# Designing an antibody against a DUF370 protein

An arginine, held on a helix near glutamates, is the most distinctive residue of this site on the DUF370 domain-containing protein from an uncultured Clostridium species. Beside it lies a loop bearing methionines, a glycine and a lysine. All structures and outcomes here are computed, and none has been tested at the bench.

Target sequence: MLVSIGFENYINKDEVVAVVSAKSAPSKRMIEGAREQNLLVDATMGKMTNTILVMKSRHVVLSHNMKGTIVKRFNSCIK

Starting antibody Fv: VH: QVQLQESGPGLVKPSQTLSLTCTVSAYSISKGYNWNWIRQHPGKGLEWIGYINGNGSTRYNPSLKSRVTISRDTSKNQFSLKLSSVTAADTAVYYCARQNDWALFDSWGQGTTLTVSS VL: DIQMTQSPSSLSASVGDRVTITCRASQNIDNSAAWYQQKPGKVPKPLIYSSSDSASGVPSRFSGSGSGTDFTLTISSLQPEDVATYFCHQVSDYGSTFGAGTKLELK

The predicted pose of the binder on its target:
């Protein structure tokens, strides 16, 4: 099931492990680690990153949408 | 840490094309982030020109878009600005800057002054 | 196109004063605002991102606040080295926009 993460980008919610804030020091290290391993997916369209989605594939997905917005969308689609 | 250095002519005649290059050290421009050109007119504020990102995609200030091209040479770790049909209004200090994942310009070059004069 | 209206355009204050600089966005930008300091003859230096988060190495006397359209930079106790021009910046839309700047001088 596809859920919007902003700017007409969508994510398969069944493949998401975690939805976390981009502001913490652990999150900053996670982003840089994924970038170095070519596992970073930037869906921000050049805007500020507010939320990180950690995927089962170990990709790290960056979104401009606020964490609460994305979580609310996921909860609306839970099966 | 990452360092940025602008290079180019200090003086350009009206109607010519301005060409500036930013050389980046200690971080590969193809790995990520947005690589920006920003200018500051004499006695005025800052104006964003545009960027090229780690994937080579570009974004430009709509007010300048018709005259701006930003490109890169990843083998030299450089990105460049071309601004066509310059006028006296394009006289400014030109900066290159790295924009991180929080959209902050966290590293700036020293700036290079461009004067458009007959 | 999002405009950032910054006020005041200039101000003078004494060492120890609390200084407040404001910026208004022409439309809602949530928390997508930053602040920069540019000392005379120097390049701009980041102070605040995401409206209220401090950039690396920024003294604790600098703080940012606001969301939506109204944003504030506060210097809790002005120091002589804070003489600079301050710019706000929005990144909510592609036309990345700076405010016109606030020149801060000592009395």
């Amino acid at each position: 099931m596809l859920v919007s993460i902003g700017f007409e980008n969508y994510i398969n919610k069944d493949e998401v492990v975690a939805v976390v804030s981009a502001k913490s020091a652990p999150s900053k290290r996670m982003i840089e680690g994924a970038r170095e391993q070519n596992l970073l997916v930037d869906a921000t369209m050049g805007k500020m990153t507010n939320t990180i989605l950690v995927m089962k594939s170990r990709h790290v997905v960056l979104s401009h949408n606020m964490k609460g917005t994305i979580v609310k969308r996921f909860n609306s689609c839970i099966k | 840490q990452v360092q940025l250095q602008e290079s180019g002519p200090g003086l350009v005649k009206p109607s010519q094309t301005l060409s500036l290059t930013c050389t980046v050290s200690a971080y590969s421009i193809s790995k990520g982030y947005n690589w920006n050109w920003i200018r500051q007119h004499p006695g005025k504020g800052l104006e964003w020109i545009g960027y090229i990102n780690g994937n080579g995609s570009t974004r430009y200030n709509p007010s300048l878009k018709s005259r701006v091209t930003i490109s890169r040479d990843t083998s030299k770790n450089q990105f460049s600005l071309k601004l066509s049909s310059v006028t006296a209004a394009d006289t400014a200090v030109y900066y290159c800057a790295r924009q991180n994942d929080w959209a902050l310009f966290d590293s700036w070059g020293q700036g290079t002054t461009l004067t458009v004069s007959s | 196109d999002i405009q950032m209206t910054q006020s005041p355009s200039s101000l003078s204050a004494s060492v120890g004063d609390r200084v407040t600089i404001t910026c208004r966005a022409s439309q809602n930008i949530d928390n997508s605002a930053a602040w920069y300091q540019q000392k005379p003859g120097k390049v701009p230096k980041p102070l605040i991102y995401s409206s209220s988060d401090s950039a690396s190495g920024v003294p604790s006397r600098f703080s940012g606040s606001g969301s939506g359209t109204d944003f504030t930079l506060t210097i809790s106790s002005l120091q002589p080295e804070d003489v600079a021009t301050y710019f706000c910046h929005q990144v909510s839309d592609y036309g990345s926009t700076f405010g016109a700047g606030t020149k801060l001088e000592l009395k």

HC and LC mark the antibody's heavy and light chains, each numbered sequentially. Every step tests a mutation against the baseline, the best design so far.

## The light-chain surface

What happens with LC p.Asp30Gly, in CDR-L1? Prediction: the mutation is neutral. Neither aspartate nor glycine keeps steady contact with the target, so removing the charge probably costs little. The baseline stays.

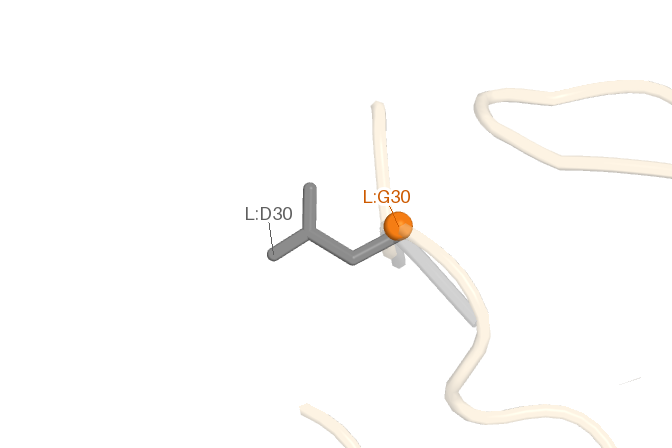
LC p.Asp30Gly, with no target residue near enough to draw; close-ups show the old side chain in gray, the new in orange and target residues in blue. Only one of the repeated predictions is pictured each time, with dashes for its possible hydrogen bonds; the description keeps to bonds found in a majority of the models.

How does the framework mutation LC p.Tyr49Gln fare? Prediction: it too is neutral, and is not kept. Tyrosine hydrogen-bonds to target Lys28, which glutamine only grazes, and the salt bridge from LC Asp53 to target Lys23 disappears. These polar contacts seem dispensable here.

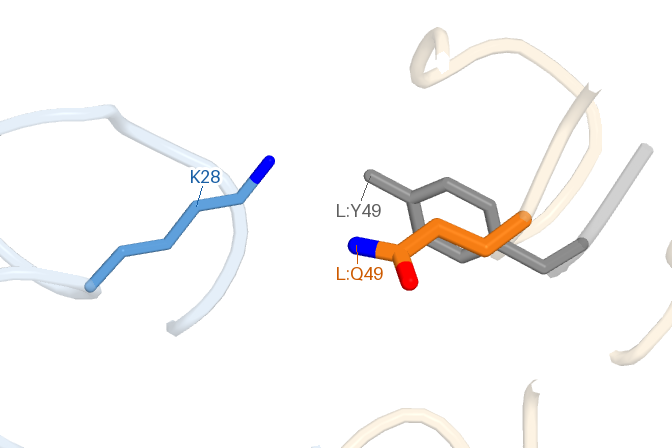
LC p.Tyr49Gln beside target Lys28.

What about LC p.Ser50Phe, in CDR-L2? Prediction: this is deleterious and is dropped. Serine rests against target Met48, whereas the phenylalanine variant cannot be placed reliably on the target. Aromatic rings often suit methionine, but this one may lack room.

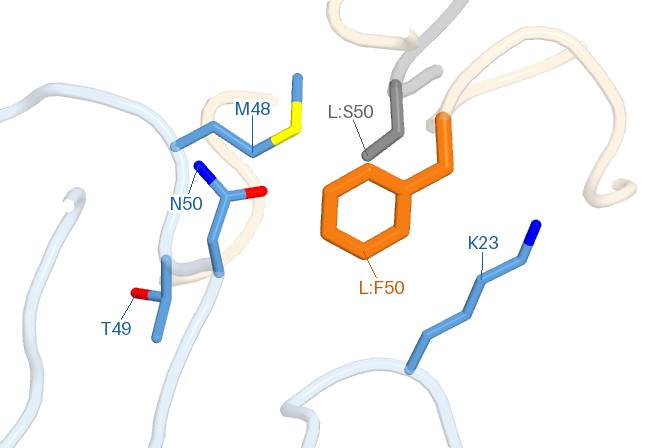
LC p.Ser50Phe with target Lys23, Met48, Thr49 and Asn50.

What does LC p.Val91Leu do in CDR-L3? Prediction: the effect is neutral, so valine stays. Valine brushes target Lys47 and Met48. The longer leucine settles against Lys47, but LC Tyr94 leaves target Met45, perhaps cancelling the gain.

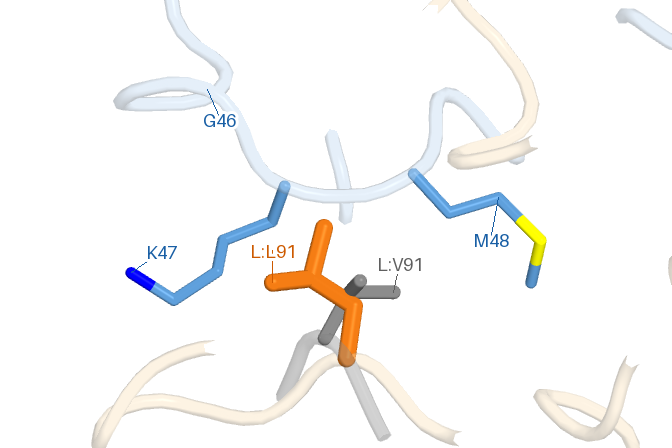
LC p.Val91Leu with target Gly46, Lys47 and Met48.

## Heavy-chain loops at the helix and methionine loop

Where does HC p.Gly32Gln, in CDR-H1, take the design? Prediction: it is strongly beneficial and becomes the baseline. Glycine scarcely reaches target Arg35, while glutamine hydrogen-bonds to it through its own backbone. HC Tyr27 gains a hydrogen bond to target Glu36, and HC Lys31 now leans on Arg35. HC Asp101 is no longer close to the like charge of target Asp42, though HC Trp102 loses its bond to the backbone of target Ala22. Replacing flexible glycine may settle the whole loop against the helix.

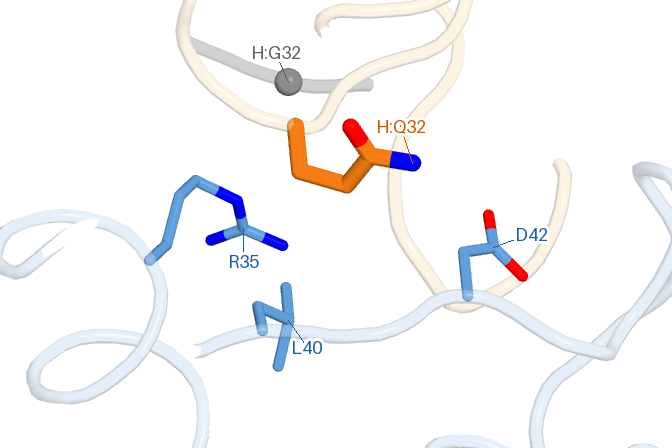
HC p.Gly32Gln with target Arg35, Leu40 and Asp42.

What follows from HC p.Lys31Leu, next door? Prediction: a deleterious result, so lysine remains. Lysine lies against target Arg35 and Glu36, forming a salt bridge with Glu36 and a hydrogen bond to its backbone. Leucine keeps only the Arg35 contact, and HC Tyr27 also releases Glu36. Hydrophobic contact apparently cannot replace a polar tip here.

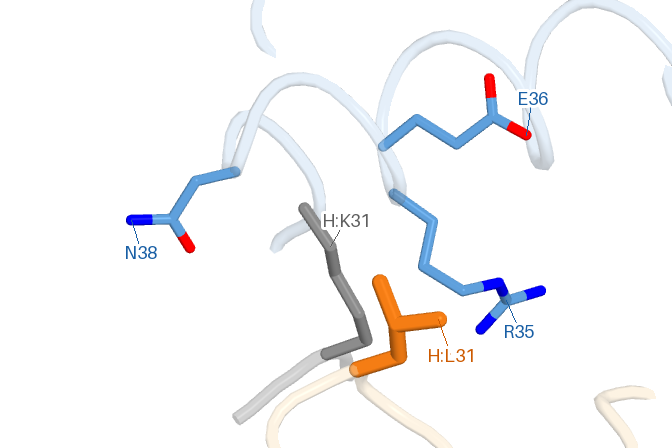
HC p.Lys31Leu with target Arg35, Glu36 and Asn38.

How does HC p.Ala103Leu behave in CDR-H3? Prediction: it is strongly deleterious and is discarded. Alanine lightly touches target Gly46, Lys47 and Met48. Leucine presses on the latter two, but HC Tyr51 leaves Gly46, HC Arg59 leaves target Met45, and HC Tyr27 switches from target Glu36 to Glu32. The added bulk may shift the antibody's fit.

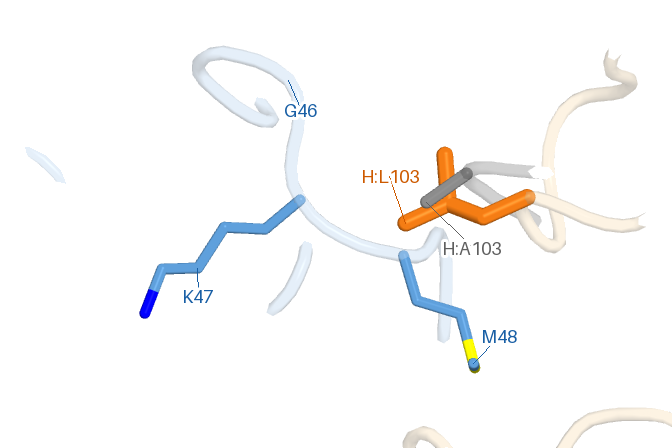
HC p.Ala103Leu with target Gly46, Lys47 and Met48.

What of HC p.Tyr33His, in CDR-H1? Prediction: strongly deleterious, leaving the baseline unchanged. Both rings lie against target Arg35. With histidine, however, HC Tyr27, Lys31 and Gln32 lose hydrogen bonds to the helix, although HC Tyr51 gains one to the backbone of target Met45. The larger ring may hold CDR-H1 in position.

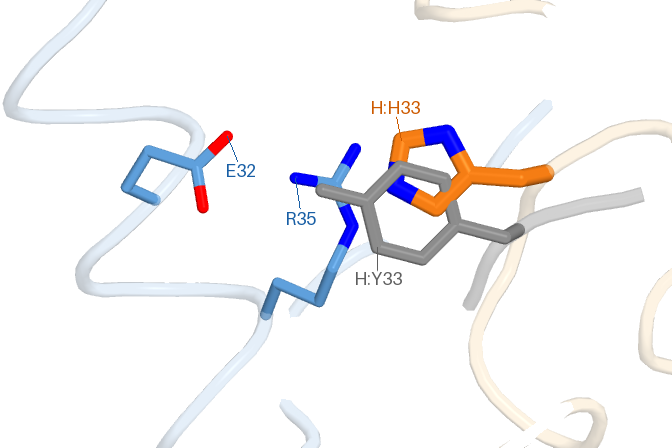
HC p.Tyr33His with target Glu32 and Arg35.

## Around target Met48, Arg35 and Glu36

How does LC p.Ser50Leu turn out? Prediction: the mutation is strongly deleterious and is rejected. Serine's contact with target Met48 gives way to an uncertain binding arrangement. Together with phenylalanine, this suggests that large hydrophobic side chains fit poorly here.

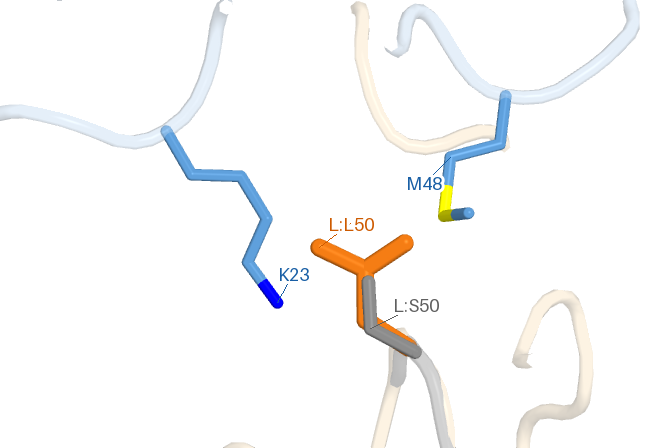
LC p.Ser50Leu, laid onto the earlier design's pose, with target Lys23 and Met48.

What is the effect of HC p.Asp101Gly, in CDR-H3? Prediction: it is strongly deleterious, so aspartate stays. Aspartate forms a salt bridge with target Arg35, and its backbone hydrogen-bonds to target Thr49. With glycine, no dependable complex emerges. The charge pairing and a less flexible backbone probably outweigh repulsion from nearby target Glu32.

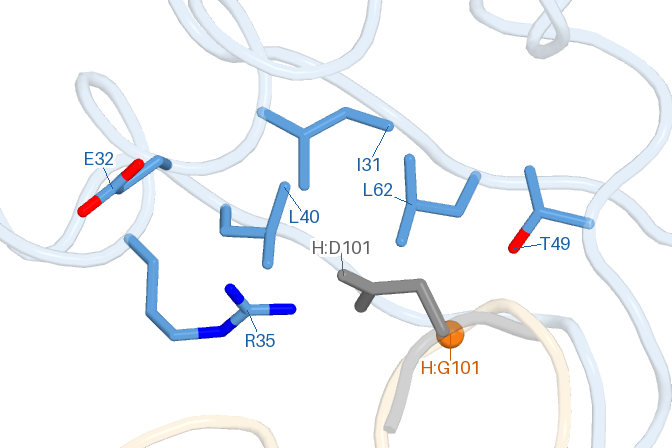
HC p.Asp101Gly with target Ile31, Glu32, Arg35, Leu40, Thr49 and Leu62.

And HC p.Lys31Gly? Prediction: the change is strongly deleterious and is set aside. Glycine has no side chain to reproduce lysine's contacts with target Arg35 and Glu36, and the antibody's placement becomes uncertain. It fares worse than leucine, perhaps because it also gives up the Arg35 contact and loosens the loop.

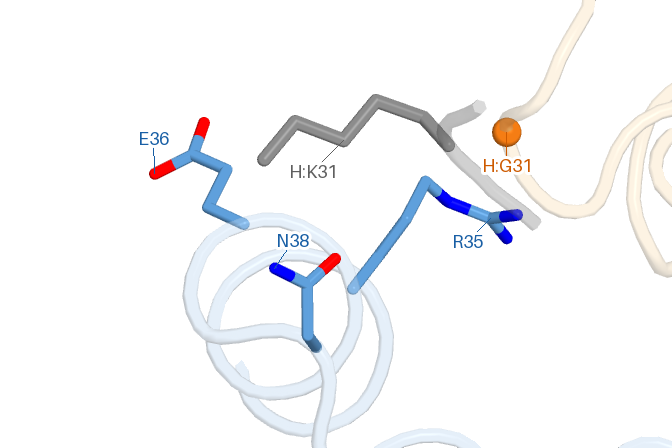
HC p.Lys31Gly with target Arg35, Glu36 and Asn38.

What comes of HC p.Tyr27Asp, in CDR-H1? Prediction: a strongly deleterious outcome, and tyrosine is retained. Tyrosine hydrogen-bonds to target Glu36, whereas aspartate, shorter and negatively charged like the glutamate, makes no lasting contact. HC Lys31 also loses its bond to the Glu36 backbone. New bonds from HC Tyr51 to the backbone of target Met45 and Gly46 evidently do not compensate.

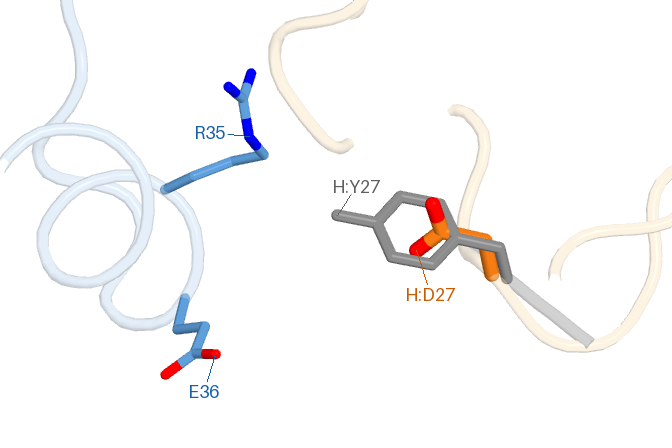
HC p.Tyr27Asp with target Arg35 and Glu36.

## The light chain beside target Lys47 and Met48

How does LC p.Ser32Met, in CDR-L1, compare? Prediction: it is strongly deleterious and goes no further. Serine only skims target Met48 and His64, and the methionine variant has no well-defined position on the target. A light contact need not mean there is space to fill.

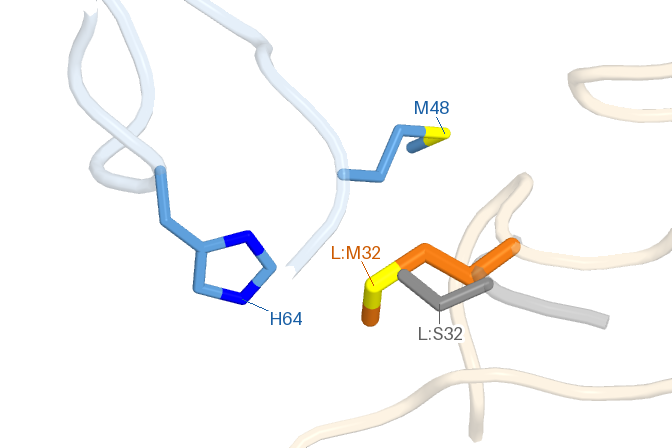
LC p.Ser32Met with target Met48 and His64.

What does LC p.Val91Trp bring? Prediction: this one is strongly deleterious, so valine remains. In this baseline valine rests on target Lys47, while tryptophan leaves the docking in doubt. Leucine was tolerated earlier, which suggests room for a little growth but not for a double ring.

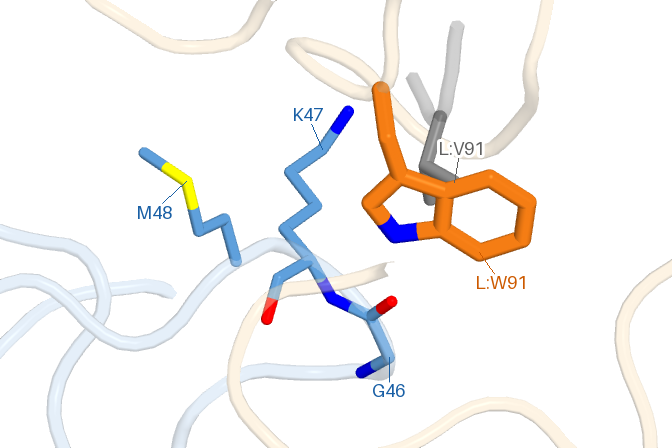
LC p.Val91Trp with target Gly46, Lys47 and Met48.

## From the helix to the Gly46 loop

What happens with HC p.Tyr27Trp? Prediction: the mutation is strongly deleterious and is not adopted. Tryptophan lies on target Arg35 in place of tyrosine's hydrogen bond to target Glu36, while HC Tyr51 gains a bond to the backbone of target Met45. Both replacements at this position lose the Glu36 bond, pointing to a role for tyrosine's hydroxyl.

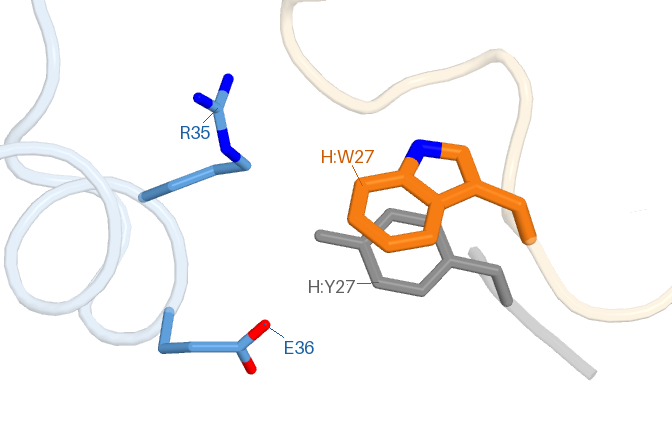
HC p.Tyr27Trp with target Arg35 and Glu36.

How does HC p.Gln99Leu fare in CDR-H3? Prediction: it is strongly beneficial and is carried forward as the baseline. Glutamine hardly meets target Gly46, but leucine sits against it, as LC Val91 now does too. Glycine leaves the backbone exposed, plausibly offering a nonpolar side chain a close fit. HC Tyr51 trades its Gly46 contact for a hydrogen bond to the backbone of target Met45. HC Lys31 exchanges its salt bridge with target Glu36 for a hydrogen bond to target Asn38, so that bridge appears replaceable.

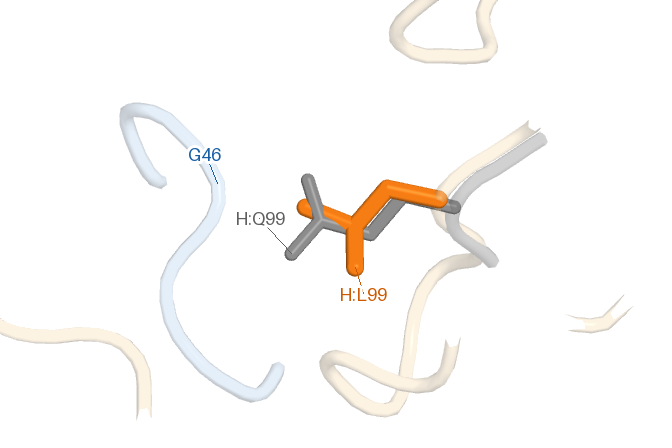
HC p.Gln99Leu beside target Gly46.

What does the reversion HC p.Gln32Gly do in this setting? Prediction: it is deleterious, and glutamine stays. Glutamine's backbone bond to target Arg35 and its contact with target Leu40 shrink to a faint touch on Arg35. HC Tyr27 loses target Glu36, HC Lys31 loses its Arg35 contact and its bond to target Asn38, and HC Asp101 again nears target Asp42. This supports the idea that glutamine organizes its neighbours.

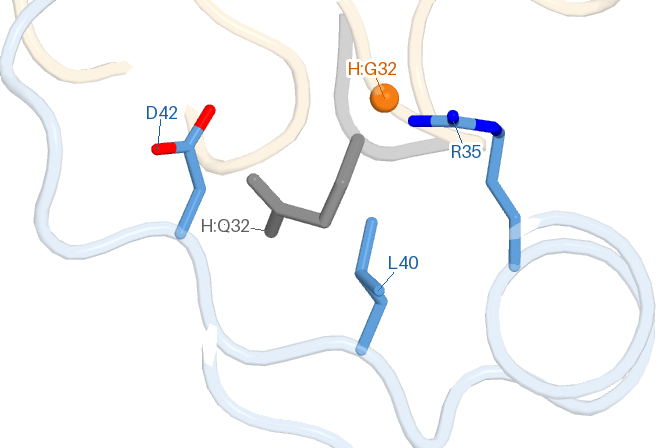
HC p.Gln32Gly with target Arg35, Leu40 and Asp42.

What about LC p.Ser92Tyr, in CDR-L3? Prediction: the result is strongly deleterious, and the baseline stands. Serine just reaches target Lys47; tyrosine bonds to it through its own backbone and rests on target His64. Yet LC Asp93 loses its salt bridge with Lys47, and LC Val91 leaves target Gly46. Those losses may matter, though the contacts do not fully explain so large a drop.

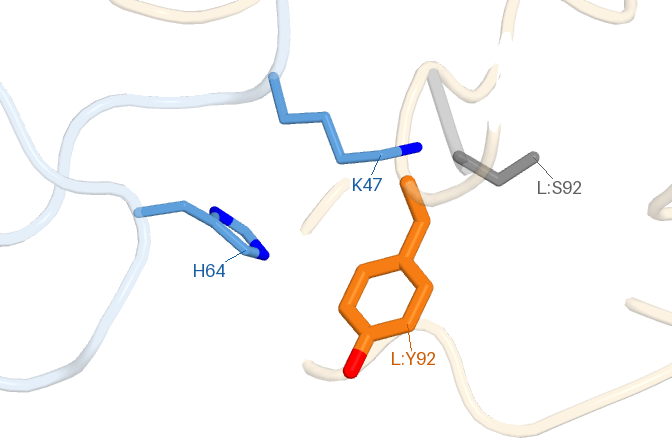
LC p.Ser92Tyr with target Lys47 and His64.

## What this target wants

The best design carries HC p.Gly32Gln and HC p.Gln99Leu. It is predicted to be far better than the start, with a confidently modelled interface.

Final antibody Fv: VH: QVQLQESGPGLVKPSQTLSLTCTVSAYSISKQYNWNWIRQHPGKGLEWIGYINGNGSTRYNPSLKSRVTISRDTSKNQFSLKLSSVTAADTAVYYCARLNDWALFDSWGQGTTLTVSS VL: DIQMTQSPSSLSASVGDRVTITCRASQNIDNSAAWYQQKPGKVPKPLIYSSSDSASGVPSRFSGSGSGTDFTLTISSLQPEDVATYFCHQVSDYGSTFGAGTKLELK

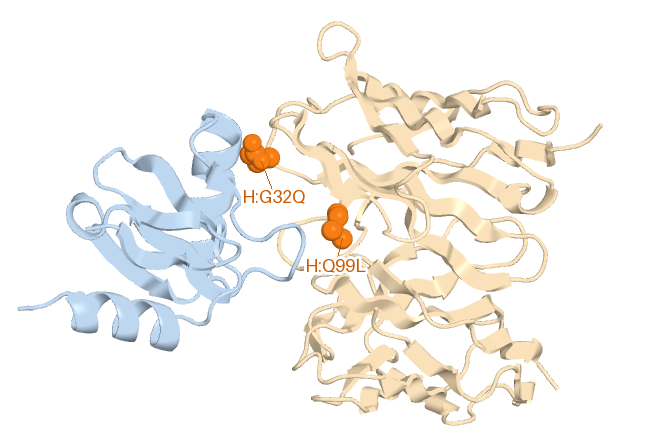
The whole final complex, with the target in pale blue, the binder in pale orange and side chains that differ from the start as orange spheres.

At the target's helix, the predictions favor a precise polar network. HC Asp101 supplies a negative charge for target Arg35, HC Tyr33 gives that arginine a broad ring, and HC Gln32 bonds to it through the backbone. HC Tyr27 offers a hydroxyl to target Glu36, while HC Lys31 provides a long chain with a polar tip for target Glu36 and Asn38. HC Trp102 covers the nearby surface around target Ile31, though no step tests it.

At the target's methionine loop, the predictions favor a snug, modest fit: leucine at HC 99 against target Gly46, valine or perhaps leucine at LC 91 beside target Lys47, and small residues at HC 103, LC 32 and LC 50 around target Met48. LC 30 and LC 49 appear more forgiving.

The predictions argue against glycine at HC 31, 32 or 101, against bulky side chains around target Lys47 and Met48, including at LC 92, and against gaining a local contact at the expense of the neighbouring network.